# An antibody against a bacterial four-helix bundle

How does an antibody grip a greasy helical surface edged with charges and a flexible tail? Hydrocarbon needs a close fit, while every polar group taken out of water needs a new partner. That is the problem posed by our target, a bacterial four-helix bundle protein.

Target sequence: MAGTIPERDWKIMKMASQNLLETFYKRINQQAIAILKEDTSSEHEKYLKLSQLMQNSNRMIGECFDDWRRSKLIVRLLALQHHGLLSPDLVDQLTEETQKTLKAFEEIRKEA

Starting antibody Fv: VH: QVQLQQSGPELEKPGASVKISCKASGYDFTIDFNNWVKQSHGKSLEWIGLILFYFGLASYNQKFRGKATLTVDKSSSTAYMDLLSLTSEDSAVYFCARSYIMDLTELYWGSGTPVTVSS VL: DIELTQSPAIMSASPGEKVTMTCSASSSVKSIHWYQQKSGTSPKRWIYDTSKLDSGVPGRFSGSGSGNSYSLTISSVEAEDDATYYCQQHGEIKMTFGSGTKVEIK

This is the structural model for those sequences.
Amino acid sequence: MAGTIPERDWKIMKMASQNLLETFYKRINQQAIAILKEDTSSEHEKYLKLSQLMQNSNRMIGECFDDWRRSKLIVRLLALQHHGLLSPDLVDQLTEETQKTLKAFEEIRKEA
Amino acid sequence: QVQLQQSGPELEKPGASVKISCKASGYDFTIDFNNWVKQSHGKSLEWIGLILFYFGLASYNQKFRGKATLTVDKSSSTAYMDLLSLTSEDSAVYFCARSYIMDLTELYWGSGTPVTVSS
Amino acid sequence: DIELTQSPAIMSASPGEKVTMTCSASSSVKSIHWYQQKSGTSPKRWIYDTSKLDSGVPGRFSGSGSGNSYSLTISSVEAEDDATYYCQQHGEIKMTFGSGTKVEIK
């Protein structure tokens, strides 16, 4: 059986999704600017660092933002939490059931 | 329909290791915890731990740290448990059991894998 | 960690008798779930959230309790009730099973 996310949580996250994605892009763009401004790196080293940043960013987009469906939203929430994209204010709007799941998974991560 | 297919019986000697498997089918296992439970001599049930398929992260009962290692193979929808340094005390039936990540009140059980460690 | 102690470990009953078994938690828990296991099979959830019967469970079964003291009662046992009954609880992730009560029907 597939897990079921409460409809309220789905609506909240669907409304927040564009802002979350823009926040992610802003974070990546800021990191890219920092790489390009490094005084001690060669142009080749800067290019390699940018390439790695883009590869990592594409993987994170897949984990957090691709294929949003009600049946998989809990996995997307866990991925967003892992990458620091779930603000406390957003989490507080979610149902208590979902908040408990996010807390439980954070405890698993701390043990690992 | 959820189906959990466990590997067959194992007969091992003390000091050996064994790896048993639990293959999930009929659902998207990425949103579940896969639990492992030990049943000694048809009596007590002991929770060993769980693993979340999506991240491959496990949480263990303290009693089984160092004895059991939980892993997953996402491509085959299979959870594994390795039992290390076997003793006669490890002879038991080992069940895998699924719980939904958002609802831990219900376990769906595999058929169990008997492990016998000869003295 | 929470420990669950079941009593009695073994009991015998004749068809039609009322039986009650108990589950004591080492500290207060929110609810207890009960599993039935017949010889050679996997455990099956029988009663959940203390008192709710799972699908297909006969009405002769009931569960009650709160805090750290819980019970399962069979109002009039039948031969098919011959099994071991385990109580179980979980926190956010970790779970604990009781020691079991084996019910033998004569």

Everything here is computed: the complexes are models, and the binding outcomes are predictions drawn from them. Antibody residues are labelled VH or VL and numbered sequentially along each chain; unlabelled residues are the target's.

At the start, the VH loops cover Ile74, Val75, Leu78, Phe105 and Ile108, and reach the tail at Ala2. VL Ile93 also leans on Ile108, while VL Glu92 pairs with Lys103. Each trial modifies the best design so far.

## The helical face and its rim

We begin with VH p.Ile31Val and p.Phe55Tyr, and predicted affinity is about unchanged. The shorter VH Val31 keeps Ile74 but loses Gly3 and Val75. VH Tyr55 gives up Phe105 and hydrogen-bonds to the backbone of Val75 and Ala79. Gains and losses may cancel, and we keep the starting design.

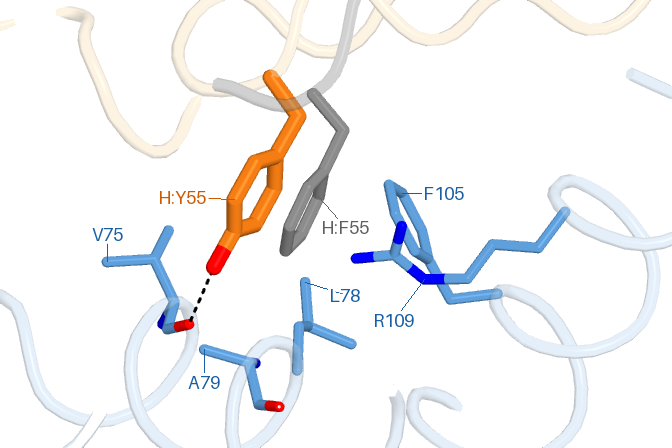
VH p.Phe55Tyr near Val75, Ala79 and Phe105, with the old side chain gray, the new one orange and target residues blue. Only one of the repeated predictions is pictured each time, with dashes for its possible hydrogen bonds; the text goes by what most predictions agree on, which may be fewer bonds.

Next, VH p.Phe33Trp with p.Ala58Trp ranks lower. VH Trp33 adds Phe105 to the existing Ile108 contact, and VH Trp58 reaches Ala112, where alanine only grazed Ile108. The added contacts leave this decline unexplained.

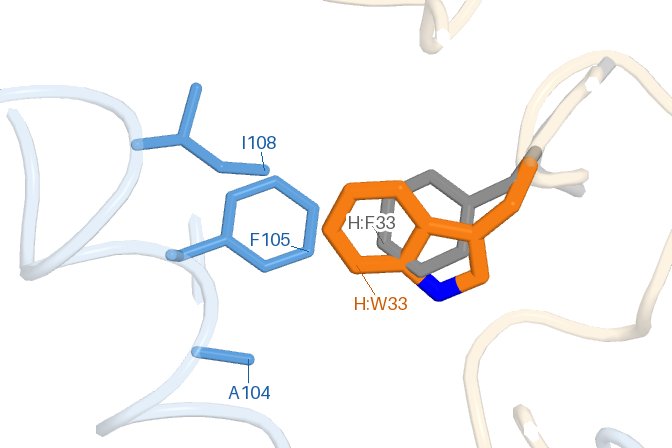
VH p.Phe33Trp beside Phe105 and Ile108.

Combining VH p.Tyr54Met and p.Tyr100His is expected to enhance affinity. In CDR-H2, tyrosine touched only Val75, whereas flexible VH Met54 also covers Leu78 and Ala79. VH His100 retains Ala2. Nearby packing grows, though VH Asp28 loses its salt bridge to Lys72. Fuller hydrophobic coverage may be the reason, but the credit is shared, and both mutations go forward.

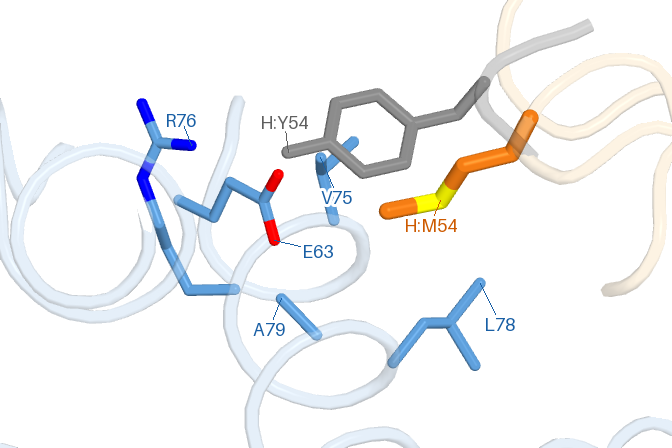
VH p.Tyr54Met with Val75, Leu78 and Ala79.

VH p.Ser59Asn plus VL p.Ile93Arg is predicted to be very damaging. VH Asn59 loses serine's hydrogen bond to Glu111. VL Arg93 abandons Ala104, Glu107 and Ile108 for a salt bridge with Glu111, and VL Lys94 loses its own. We seem to sacrifice packing merely to swap charge partners.

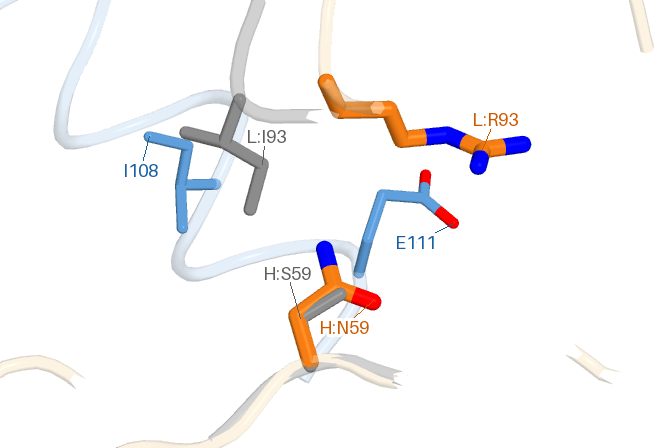
VL p.Ile93Arg and VH p.Ser59Asn near Ile108 and Glu111, with the old binder laid onto the new pose.

With VH p.Phe33Tyr and p.Ile101Phe, predicted affinity is far lower. The original residues touched Ile108 and, from CDR-H3, Leu78, Thr101 and Phe105. Added bulk may crowd this surface, but the model finds no reliable arrangement to inspect.

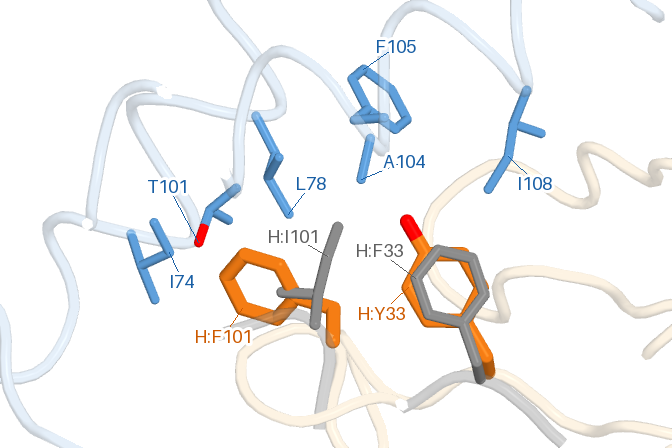
VH p.Ile101Phe and p.Phe33Tyr near Leu78, Phe105 and Ile108.

## CDR-H2 and the patch around Phe105

On its own, VH p.Phe55Leu is expected to reduce affinity. Phenylalanine lay against His82 and Phe105; leucine keeps His82 but trades Phe105 for Leu78 and Ala79. The antibody shifts, and CDR-H1 loses packing on Ile74, Val75 and Leu78. An aromatic ring may help hold the loops in register.

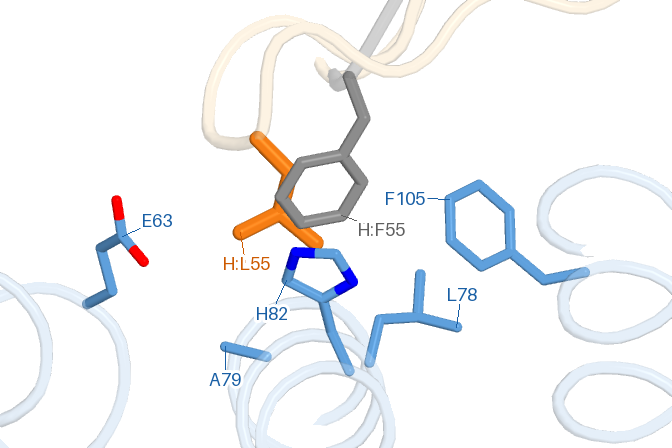
VH p.Phe55Leu among Leu78, Ala79, His82 and Phe105.

VH p.Leu52Arg ranks far lower. Leucine rested on Phe105, and with arginine the complex cannot be placed confidently. A long, charged side chain is probably costly to bury here.

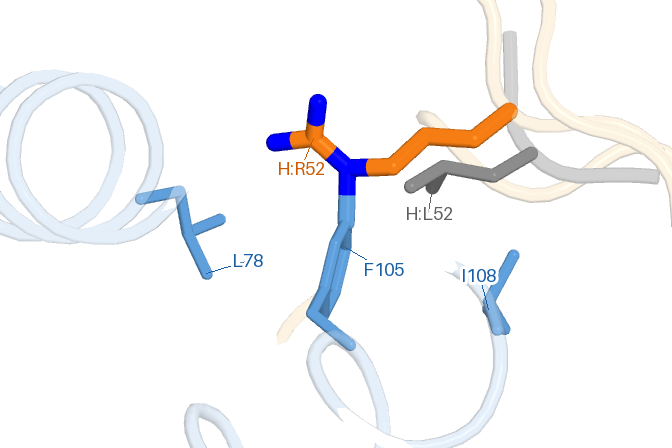
VH p.Leu52Arg near Phe105 and Ile108.

The pair VH p.Leu57Trp and p.Ser59Asp is predicted to be severely harmful. Leucine spanned Ile108, Arg109 and Ala112, while serine hydrogen-bonded to Glu111. Tryptophan might not fit, and aspartate might repel the glutamate; without a trustworthy model, both ideas remain guesses.

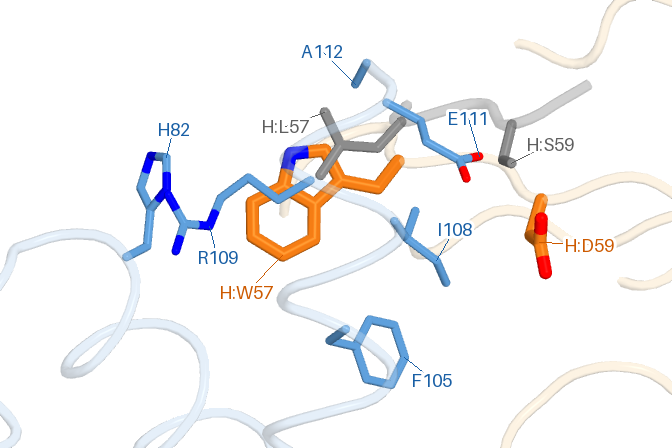
VH p.Leu57Trp and p.Ser59Asp near Ile108, Arg109 and Glu111.

For VH p.Leu50Val with p.Phe55Tyr, predicted affinity is higher. VH Val50 nearly lets go of Ile108, which VH Leu52 now picks up. VH Tyr55 keeps His82 and Phe105 and adds a hydrogen bond to Glu63, although VH Ser59 loses its bond to Glu111. Tyrosine found different partners in the first trial, so its value may depend on its neighbours. We carry both mutations forward.

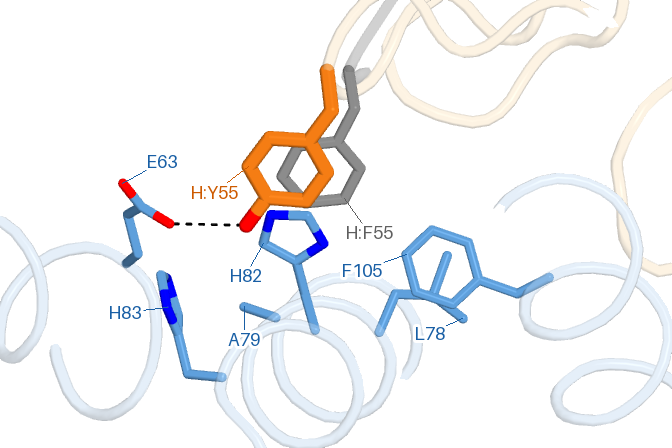
VH p.Phe55Tyr with Glu63, His82 and Phe105.

## Where CDR-H3 and CDR-L3 meet the helices

Now VH p.Ile101Leu, which ranks lower. Leucine retains Leu78 and Thr101 but misses Phe105. These side chains are isomers, so the position of the branch appears to matter.

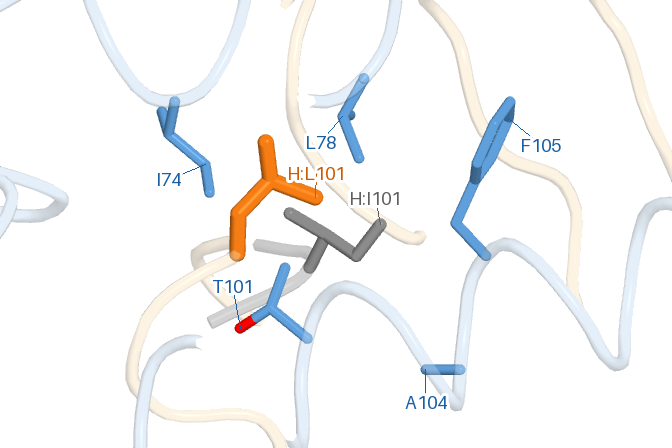
VH p.Ile101Leu among Leu78, Thr101 and Phe105.

Taken together, VH p.Ile101Leu and VL p.Ile93Leu are expected to reduce affinity sharply. VH Leu101 again misses Phe105, despite gaining Ile74 and a hydrogen bond from its backbone to Thr101. VL Leu93 keeps isoleucine's partners, but VH Ile31 and VH Met54 lose packing. The steeper fall suggests an extra cost from the VL mutation, at least in this combination.

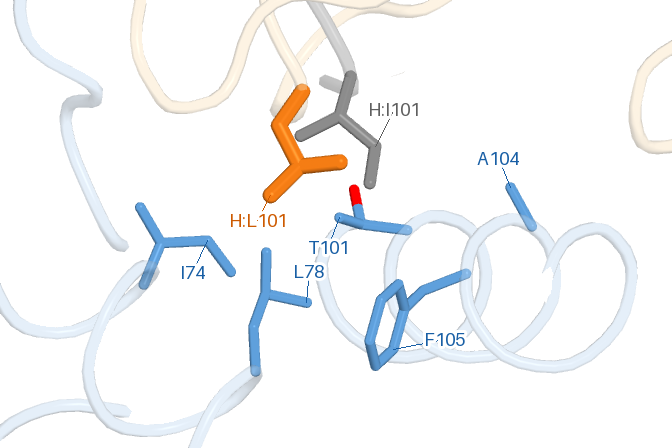
VH p.Ile101Leu near Ile74, Leu78 and Thr101.

VL p.Ile93Arg alone is predicted to be highly damaging. Arginine forms a salt bridge with Glu111 and still touches Glu107 and Ile108, but leaves Ala104. Meanwhile VH Leu57 loses Ile108, and VH Ile101 loses Phe105. An exposed ion pair apparently cannot repay that disturbed packing.

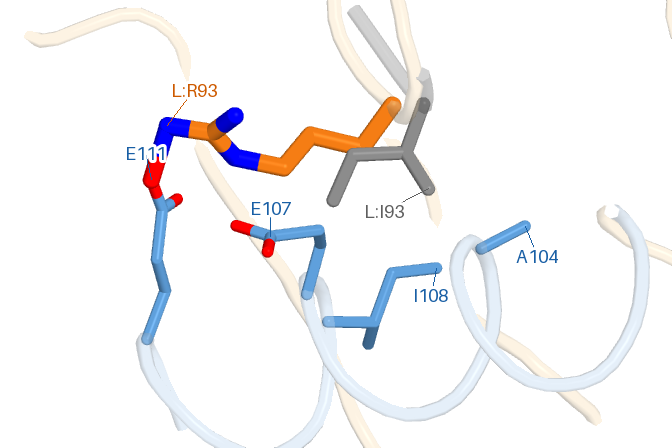
VL p.Ile93Arg with Ala104, Ile108 and Glu111.

## The tail and the neighbouring helices

VH p.Val50Leu with p.His100Val ranks much lower. VH Leu50 regains Ile108 as VH Leu52 loses it, and VH Tyr55 parts from Glu63. At the tail, histidine's contact with Ala2 gives way to valine just brushing Met1. Either mutation could be responsible.

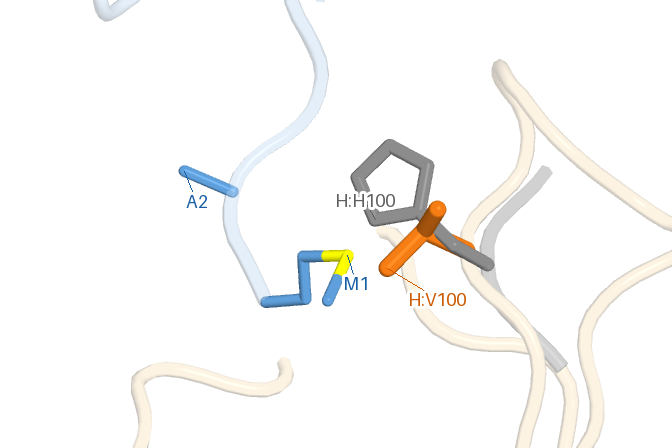
VH p.His100Val beside Met1 and Ala2.

VH p.Asp103Asn is predicted to be harmless, without benefit. Neither residue holds a lasting contact with the target, which may be why removing the charge matters little. Aspartate stays.

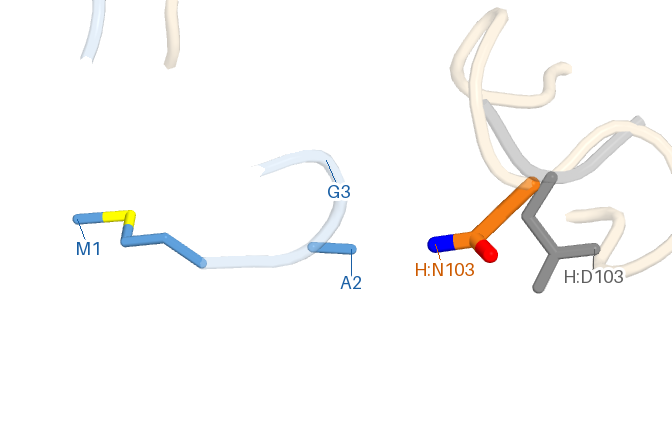
VH p.Asp103Asn near Met1, Ala2 and Gly3.

Back in CDR-H2, VH p.Leu52Tyr and p.Leu57Arg are expected to reduce affinity greatly. Both leucines covered Phe105 and Ile108, and no dependable complex emerges without them. Larger, more polar groups probably suit this patch poorly, especially a positive charge near Arg109.

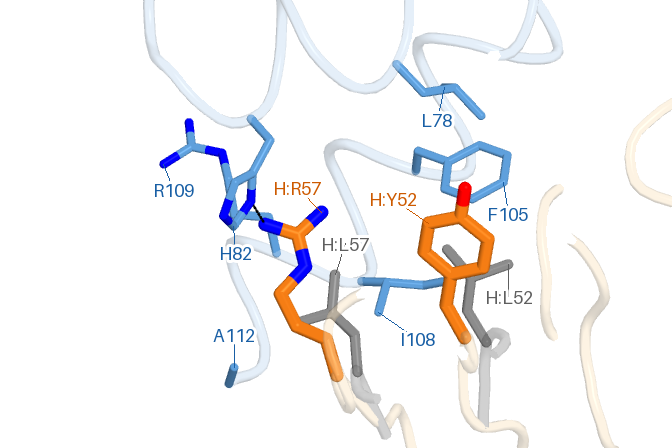
VH p.Leu57Arg and p.Leu52Tyr near Phe105, Ile108 and Arg109.

Predicted affinity is much lower with VH p.Ser59Phe and p.Glu106Asp. Serine sat against Glu111; phenylalanine instead meets Phe105, Ile108 and Arg109, with the antibody docked differently. VH position 106 has no stable contact either way, making the ring the likelier cause.

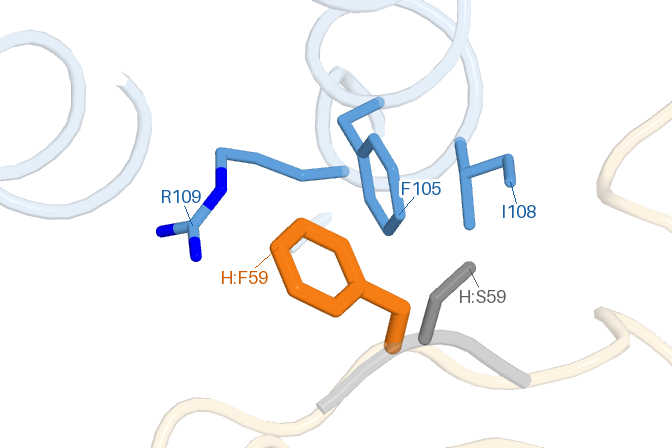
VH p.Ser59Phe with Phe105, Ile108 and Arg109, the old binder laid onto the new pose.

The single mutation VH p.Met102Gln is predicted to be advantageous. Methionine touched Gly3, Ile74 and Thr101. Glutamine keeps the first two and hydrogen-bonds to the backbone of Gly3 and Thr4, while VH His100 gains a bond to the Gly3 backbone. Outside a helix, backbone groups are often free for partners, which plausibly favors an amide. This becomes the best design so far.

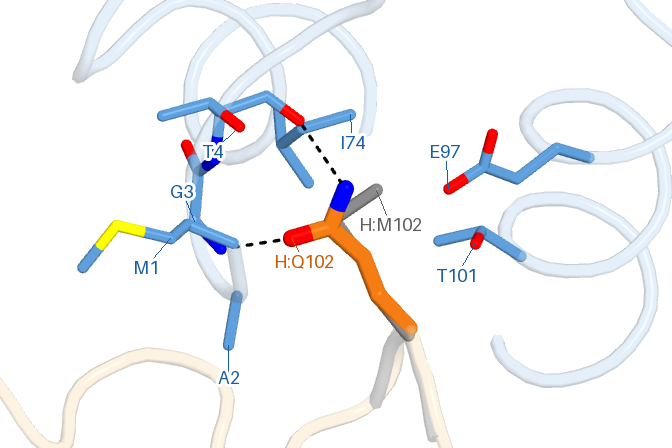
VH p.Met102Gln with Gly3, Thr4 and Ile74.

VH p.Tyr55Val plus p.Ser59Tyr ranks lower. VH Val55 touches Glu63 and Val75, losing the hydrogen bond, His82 and Phe105. VH Tyr59 leaves Glu111 for Phe105 and Ile108, and the binding orientation changes. Losing one ring or adding the other could explain this.

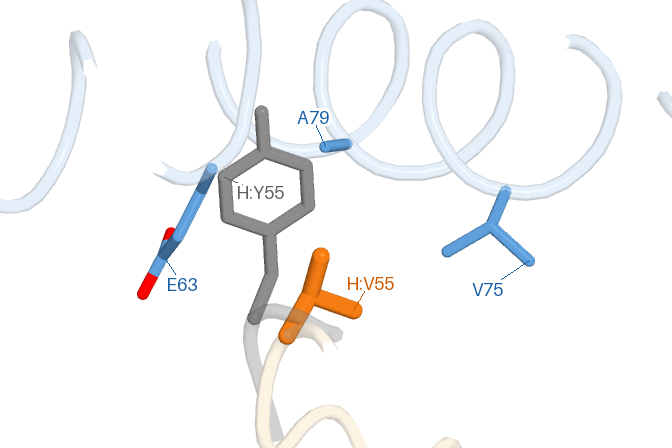
VH p.Tyr55Val near Glu63 and Val75, with the old binder laid onto the new pose.

## The whole interface

The best design overall carries VH p.Leu50Val, p.Tyr54Met, p.Phe55Tyr, p.Tyr100His and p.Met102Gln, with VL unchanged. It ranks far higher than the start, and its interface is modelled with confidence.

Final sequences: VH: QVQLQQSGPELEKPGASVKISCKASGYDFTIDFNNWVKQSHGKSLEWIGVILFMYGLASYNQKFRGKATLTVDKSSSTAYMDLLSLTSEDSAVYFCARSHIQDLTELYWGSGTPVTVSS VL: DIELTQSPAIMSASPGEKVTMTCSASSSVKSIHWYQQKSGTSPKRWIYDTSKLDSGVPGRFSGSGSGNSYSLTISSVEAEDDATYYCQQHGEIKMTFGSGTKVEIK

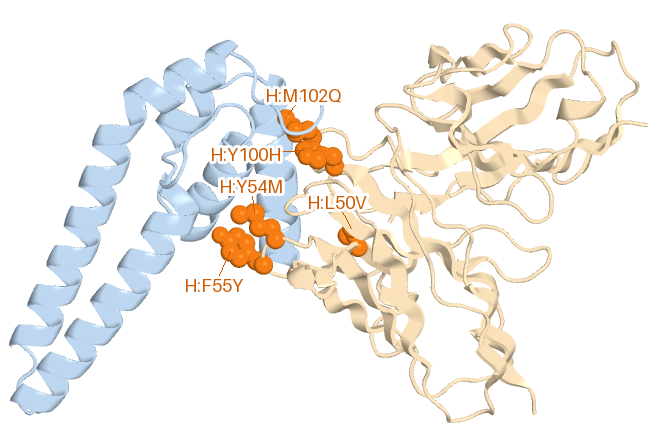
The final complex, with the target pale blue, the binder pale orange and side chains that differ from the start as orange spheres.

So what does this target want? The predictions favor closely fitted hydrophobic side chains at the centre. VH Ile31 and VH Met54 cover Val75 and Leu78, while VH Phe33, VH Leu52, VH Leu57, VH Ile101 and VL Ile93 surround Phe105 and Ile108.

At the edges, they favor well-placed polar groups. VH Tyr55, accompanied by the small VH Val50, offers a ring to His82 and Phe105 and a hydroxyl to Glu63. VH His100 and VH Gln102 engage the tail's backbone. VL Glu92 and VL Lys94 pair with Lys103 and Glu111, though neither is varied here.

The predictions argue against arginine at VH 52 or VL 93, against reshaping VH Ile101, and against dropping the ring at VH 55. They also favor keeping the small VH Ser59, although its replacements all come with a second mutation. On this surface, a new contact seems worth having only when the surrounding fit survives.